Fitting an antibody to a Microviridae nonstructural protein

How does an antibody hold a surface that mixes greasy side chains and prolines with amides, serines and exposed backbone? Covering the nonpolar parts is favorable, but a polar group that gives up its water needs a new partner. This is the problem posed by a site formed largely of strands and loops on a nonstructural protein from Microviridae sp.

The target sequence, possibly one domain of the protein: MLMQVFSILDVKTGAFGSPFFAFNVSVAQRNVAAAVRDGESMLSKFPGDFQLFQIGSFDDGSGLLEPMVPPLAVCNVASLREVVHAS

The starting antibody Fv: VH: QVQLVQSGSELKKPGASVRISCKASGYSLKNDTMNWVRQAPGQGLEWMGWIQGAIDKPTYAQAFTGRFVFSLDTSVNTAYLQINSLEAGDTAVYYCARYTVEGDKYYVYWGQGTLVTVSS VL: QSALTQPPSASGSPGQSVTISCTGTSSDVGRLNYVSWYQQHPGSAPKLIIYEVSKRASGVPDRFSGSKSGNTASLTVSGLQAEDEADYYCSSYTLKTGLVFGGGTKLTVL

The predicted pose of the binder on its target:
Amino acid sequence: MLMQVFSILDVKTGAFGSPFFAFNVSVAQRNVAAAVRDGESMLSKFPGDFQLFQIGSFDDGSGLLEPMVPPLAVCNVASLREVVHAS
Amino acid sequence: QVQLVQSGSELKKPGASVRISCKASGYSLKNDTMNWVRQAPGQGLEWMGWIQGAIDKPTYAQAFTGRFVFSLDTSVNTAYLQINSLEAGDTAVYYCARYTVEGDKYYVYWGQGTLVTVSS
Amino acid sequence: QSALTQPPSASGSPGQSVTISCTGTSSDVGRLNYVSWYQQHPGSAPKLIIYEVSKRASGVPDRFSGSKSGNTASLTVSGLQAEDEADYYCSSYTLKTGLVFGGGTKLTVL
Repeated sequence: MLMQVFSILDVKTGAFGSPFFAFNVSVAQRNVAAAVRDGESMLSKFPGDFQLFQIGSFDDGSGLLEPMVPPLAVCNVASLREVVHAS
Repeated sequence: QVQLVQSGSELKKPGASVRISCKASGYSLKNDTMNWVRQAPGQGLEWMGWIQGAIDKPTYAQAFTGRFVFSLDTSVNTAYLQINSLEAGDTAVYYCARYTVEGDKYYVYWGQGTLVTVSS
Repeated sequence: QSALTQPPSASGSPGQSVTISCTGTSSDVGRLNYVSWYQQHPGSAPKLIIYEVSKRASGVPDRFSGSKSGNTASLTVSGLQAEDEADYYCSSYTLKTGLVFGGGTKLTVL
């Protein structure tokens, strides 16, 4: 099964945070949106300083991690604070 | 609404330098990346590398380490490719490109290309 | 040799199907899940048509499809139309080099 790998870039430091997994971009965005709303972290306090990227994949059948070069830009984390539509 | 507009064609002599611009609109380069792709006349595409906008950090493909310099000016939302010590083999169309995912679909936005001709 | 190998040309008649191959090694095509295909008409920038081996980019008709078997990715164009005449490039990500393109295939509609 192929999992997608994401990281959040702190635009003030230029550093990518610890990678995390989600099945796809929509799930990653939903998980980050929940973290923004529920936390007292820097992510919650200054979401405009953070940028979500898709950075690779992980295959749980082979154990291989495959980087994405270049990383794919997803969204600024501030845009996830205002998720107003559900399909 | 994302648009990448590149500077016009260039005619240069060997040994000169050239700087190609790529002005982005519809998003902020400081929060994103920019890629450069070369296409020599009648030839295929070559990925040259990318630059991370947040800290102006370039990564070059192995063949493009040296004479090729990526940079940004975030105040005018513009990426630059500088080619130093031009050689005849540098004659090509140079594209800027943004790789992104929106809603679960991949997108690649391209500039229109900039032809650089190196001739004595 | 880590280059992705494509046939230099392919052709078909309107309404037919054409398959373009992209052959790499187990370290680029065979184990990687990020094979993409680009279409390029003369004088224009490339356009993404397939990503992640088989997913169609936005606005790309169903008659474009992608697959992978072993070290070979394939682009199939069914119901061939005149506007499909273009150059086609595959690409993949490698651990050593990043993004790599194939040499390109000129598709001619007869």

All structures and effects on binding here are computed estimates, and none has been measured. H: and L: mark the antibody's heavy and light chains, each numbered sequentially, and unprefixed residues belong to the target. Each candidate is built on and compared with the template, the best design so far.

The starting design has H:N31 in CDR-H1 grazing V11, Q51, F53 and N76, and L:L32 in CDR-L1 resting on E66. Does H:N31F/L:L32F retain, exceed or fall short of its predicted binding? It retains it, and the template stays. H:F31 meets V11 and L:F32 spans E66 and P67, but L:L95 loses P67, so the gains may be offset.

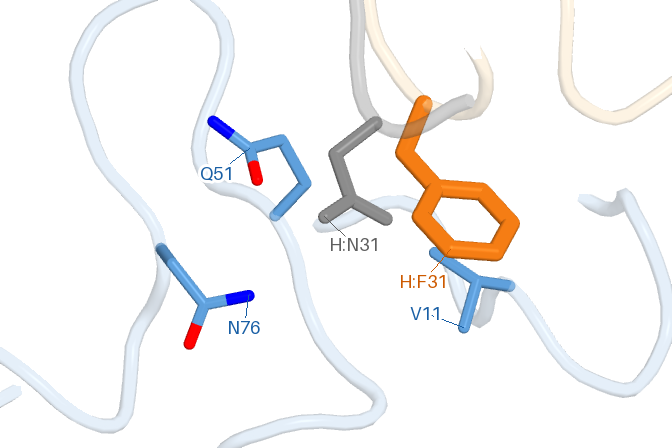
H:N31F near V11, Q51 and N76, with the old side chain gray, the new one orange and target residues blue. These views use one predicted model apiece and draw its polar contacts as dashes; a bond that most other predictions lack is treated as absent in the text.

L:Y34 in CDR-L1 hydrogen-bonds to Q4 and S57 and lies against M68, while L:L99 in CDR-L3 only brushes V69. Would L:Y34M/L:L99F hurt the antibody's grip? Yes, binding is predicted to weaken. The variant cannot be placed reliably on the target. Methionine lacks the tyrosine hydroxyl, a plausible cause, though either mutation could be responsible.

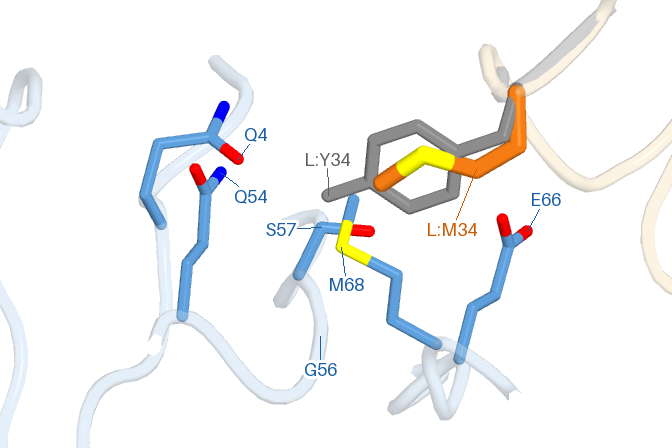
L:Y34M laid onto the earlier design's pose, near Q4, S57 and M68.

L:E52 in CDR-L2 has slight contact with Q54, as L:G98 in CDR-L3 does with V69. Would L:E52R/L:G98I bind better or worse than the template? Worse, by prediction, and its placement is uncertain. The charge reversal or the loss of a flexible glycine might be to blame, but the sparse original contacts do not explain it.

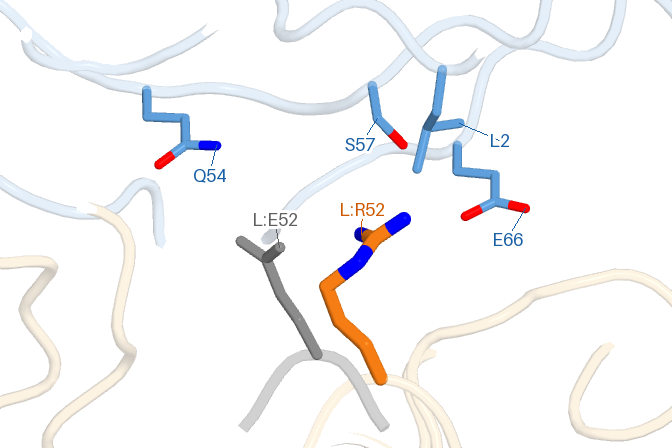
L:E52R near L2, Q54, S57 and E66.

H:Y106 in CDR-H3 hydrogen-bonds to Q54 and lies against M68 and L72, and L:G98 sits at the fringe of V69. Does H:Y106I/L:G98L match, beat or trail the template? It trails in predicted binding, with no dependable arrangement of the complex. Isoleucine cannot supply the bond to Q54, although replacing the glycine may also contribute.

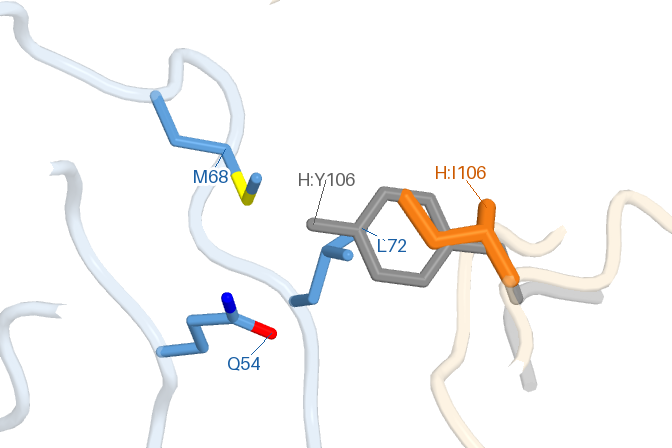
H:Y106I near Q54, M68 and L72.

H:A54 in CDR-H2 sits against V11. Would H:A54F loosen the antibody's hold? Yes, a weaker hold is expected, and no trustworthy binding geometry emerges. A ring suits valine chemically, but it probably needs more room than this position offers.

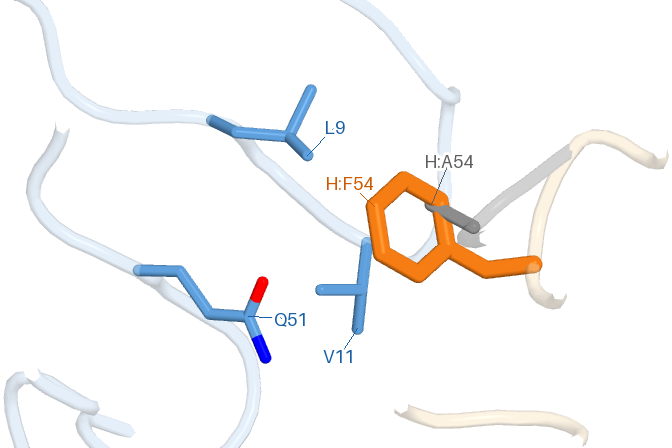
H:A54F near L9, V11 and Q51.

H:Q52, also in CDR-H2, skims L9, G14 and F16. Would H:Q52L bind more or less tightly? Far more tightly, according to the prediction, and it becomes the template. Leucine nestles against L9, F16 and F53, and the H:K30 backbone gains a hydrogen bond to Q51. Trading a polar amide for hydrocarbon in this greasy patch apparently outweighs the contacts lost by H:T33, H:Y99 and H:V101.

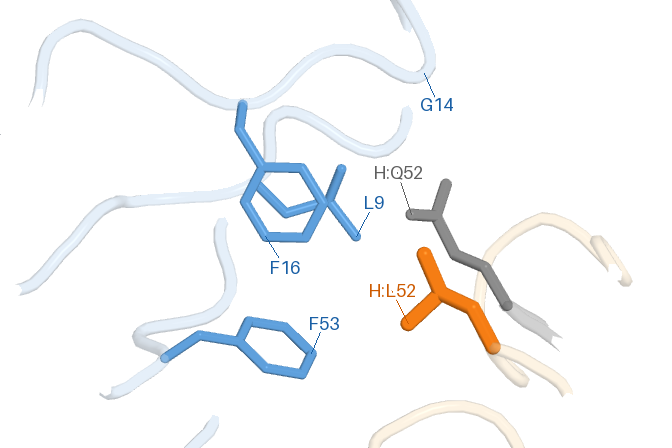
H:Q52L near L9, G14, F16 and F53.

H:T100 in CDR-H3 hydrogen-bonds to the backbone of A73. Does H:T100L keep, raise or lower predicted binding? It lowers it sharply. Leucine hardly reaches A73, and the H:K30 bond to Q51 disappears, though H:T33 and H:V101 regain contacts. A small polar side chain likely fits better beside exposed backbone, but the contacts alone may not explain so large a drop.

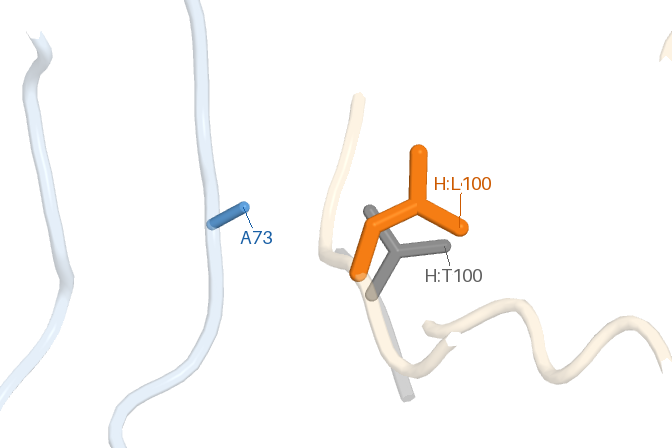
H:T100L beside A73.

In the current template, L:L32 makes no lasting contact with the target. Would L:L32R harm binding? No, it is predicted to improve it, and the mutation is carried forward. Arginine forms a salt bridge with E66, while neighboring L:Y34 gives up Q4 and gains E66 and P67. Complementary charge probably offers something that leucine and phenylalanine could not.

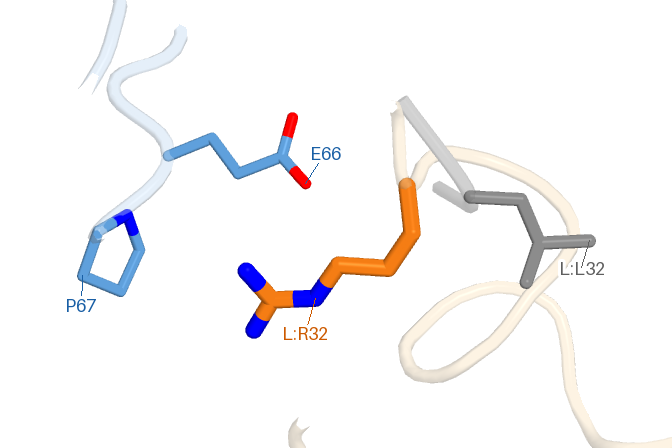
L:L32R near E66 and P67.

H:N31 now hydrogen-bonds to Q51 and N76, and H:L52 lies against F16 and F53. Would H:N31F/H:L52P bind better or worse? Far worse in the prediction, so neither is kept. Phenylalanine touches Q51 and N76 without bonding to them, and proline loses hold of the aromatic patch. Since H:N31F appeared harmless in an earlier pairing, proline is the likelier culprit, though the template has changed since then.

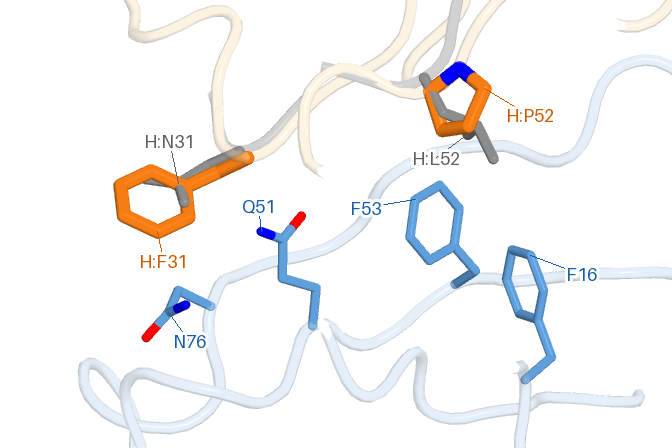
H:N31F/H:L52P near F16, Q51, F53 and N76.

H:N31Q lengthens the amide side chain that bonds to Q51 and N76. Does it retain, exceed or fall short of the template's binding? It is predicted to retain it, and is not adopted. Residue H:Q31 bonds to Q51 through its backbone and leans on N76, apparently an even trade.

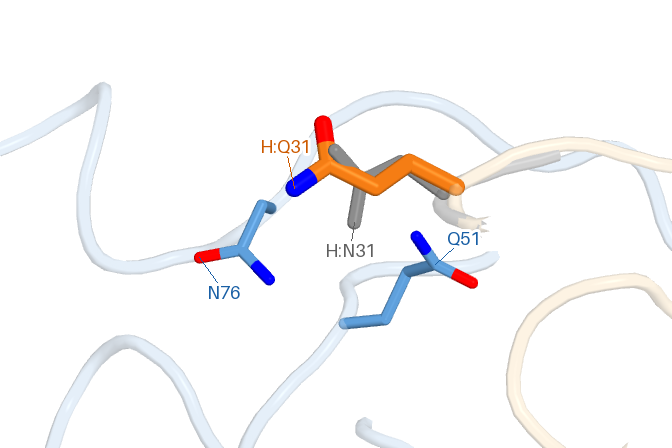
H:N31Q near Q51 and N76.

L:L99 makes glancing contact with V69 and P70. Would L:L99G weaken the grip? No, binding is expected to hold steady, and the template is unchanged. Glycine makes no consistent contact and L:Y93 slips off P67, suggesting that the leucine adds little to the interface.

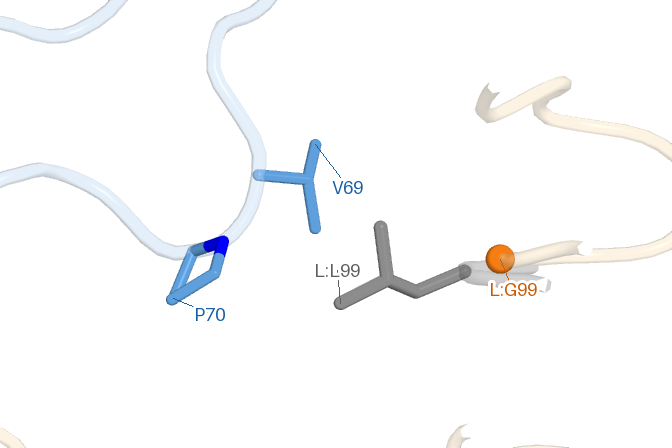
L:L99G near V69 and P70.

H:I55 in CDR-H2 covers G14, while H:D104 in CDR-H3 touches N24 and hydrogen-bonds to S26 and to the backbone of V25 and S26. Would H:I55V/H:D104R bind better or worse? Predicted binding is far worse. Valine still covers G14, but arginine keeps only the N24 contact. Aspartate seems suited to accepting bonds from backbone NH groups at the start of this helix, which arginine cannot do. That is the probable cause, though it is not tested alone.

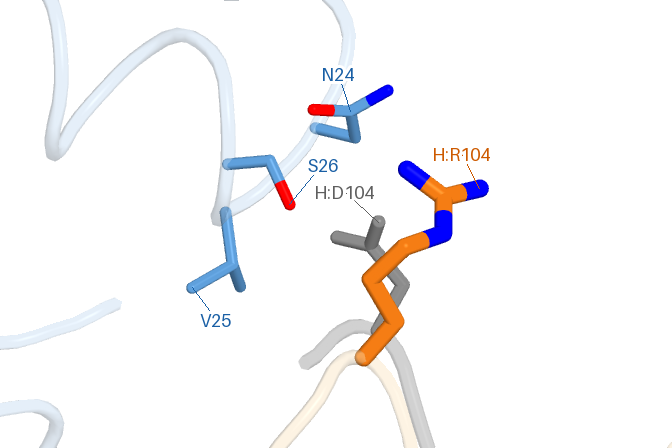
H:D104R near N24, V25 and S26.

H:N31 bonds to Q51 and N76, while L:Y34 bonds to G56, S57 and E66 and lies across P67 and M68. Does H:N31R/L:Y34H equal, surpass or trail the template? It trails far behind in predicted binding. Arginine merely touches N76 and histidine only M68. Both positions lose their hydrogen bonds, so the damage may be shared.

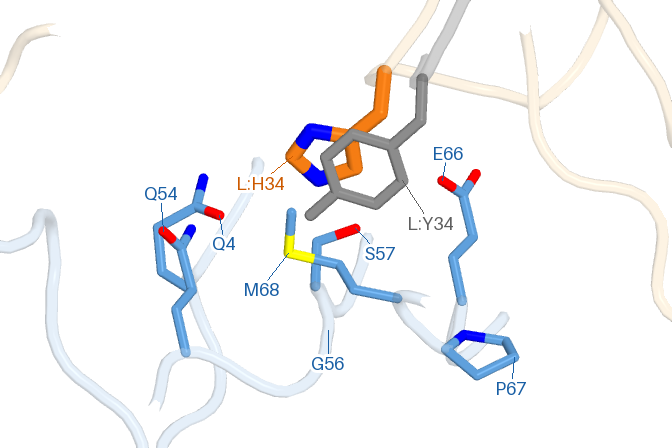
L:Y34H near G56, S57, E66, P67 and M68.

L:R31 in CDR-L1 grazes target residues L64 and E66, close to the network around L:Y34. Would L:R31G/L:Y34I hurt binding? Yes, it is predicted to weaken. Neither new residue stays in contact, and L:N33 loses a hydrogen bond to E66. Isoleucine has neither the reach nor the hydroxyl of tyrosine, which probably matters more than the arginine's loss.

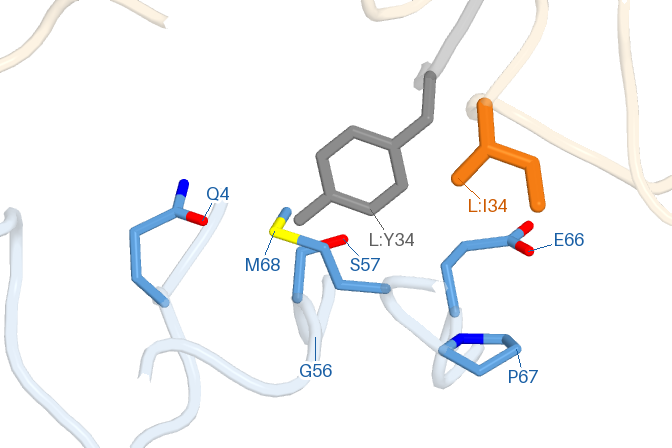
L:Y34I near G56, S57, E66, P67 and M68.

Back in CDR-H1, H:N31 bonds to Q51 and N76, and H:T33 lightly touches F53, P71 and A73. Would H:N31D/H:T33I bind better or worse? Better, by prediction, and both mutations enter the template. Aspartate preserves the bonds to Q51 and N76, while isoleucine settles against F53, P70 and P71. The added nonpolar contact is a plausible reason, but the two effects cannot be separated.

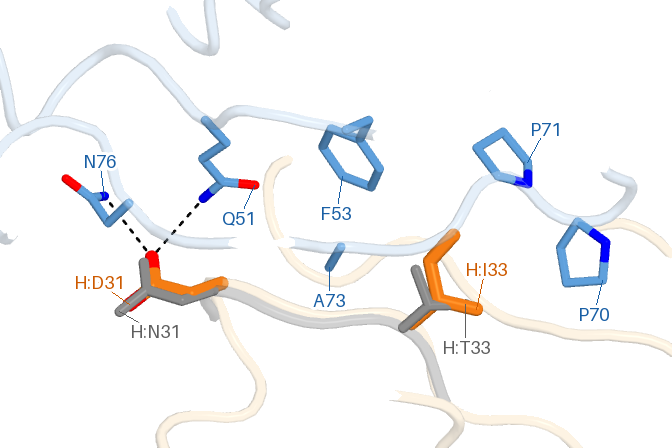
H:N31D/H:T33I near Q51, F53, P70, P71 and N76.

H:Y106 bonds to Q54 and rests against L72. Does H:Y106W retain, exceed or fall short of the template's predicted binding? It falls short and is dropped. Tryptophan contacts M68 and L72 but loses Q54, and L:Y34 loses bonds to S57 and E66. Together with the isoleucine variant, this suggests that nonpolar bulk cannot replace a well-placed hydroxyl here.

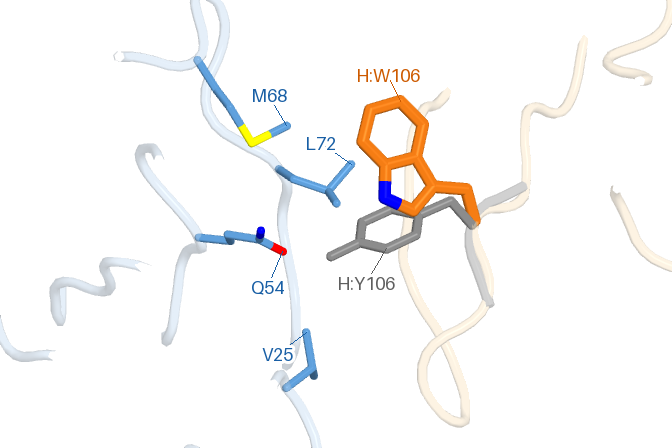
H:Y106W near V25, Q54, M68 and L72.

The best design overall carries H:N31D/H:T33I/H:Q52L/L:L32R. It is predicted to bind far better than the starting antibody, with a confidently modelled interface.

Its sequence: VH: QVQLVQSGSELKKPGASVRISCKASGYSLKDDIMNWVRQAPGQGLEWMGWILGAIDKPTYAQAFTGRFVFSLDTSVNTAYLQINSLEAGDTAVYYCARYTVEGDKYYVYWGQGTLVTVSS VL: QSALTQPPSASGSPGQSVTISCTGTSSDVGRRNYVSWYQQHPGSAPKLIIYEVSKRASGVPDRFSGSKSGNTASLTVSGLQAEDEADYYCSSYTLKTGLVFGGGTKLTVL

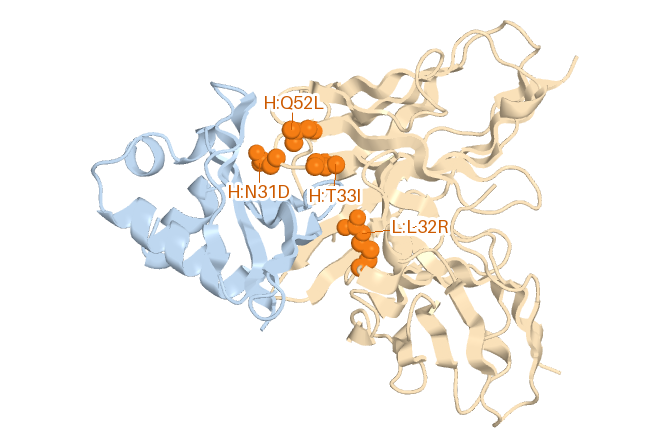
The whole final complex, with the target pale blue, the antibody pale orange and side chains that differ from the start as orange spheres.

What does this target want from a binder? The predictions favor nonpolar side chains on its greasy patches: above all H:L52 against L9, F16 and F53, and probably H:I33 against F53, P70 and P71. H:W50, H:V101 and L:Y93 also cover nonpolar surface, though they were never varied. On the polar parts, the predictions favor H:D104 at the start of the helix, H:D31 or a similar hydrogen-bonding residue by Q51 and N76, and the positive L:R32 beside E66. Tyrosines at H:Y106 and L:Y34 suit the mixed regions, offering both a ring and a hydroxyl, although L:Y34 was only replaced alongside other mutations.

The predictions argue against a bulky ring at H:A54, leucine at H:T100 and replacement of either of those tyrosines. With less certainty, because they came in pairs, they also disfavor proline at H:L52, arginine at H:D104 and large residues at L:G98.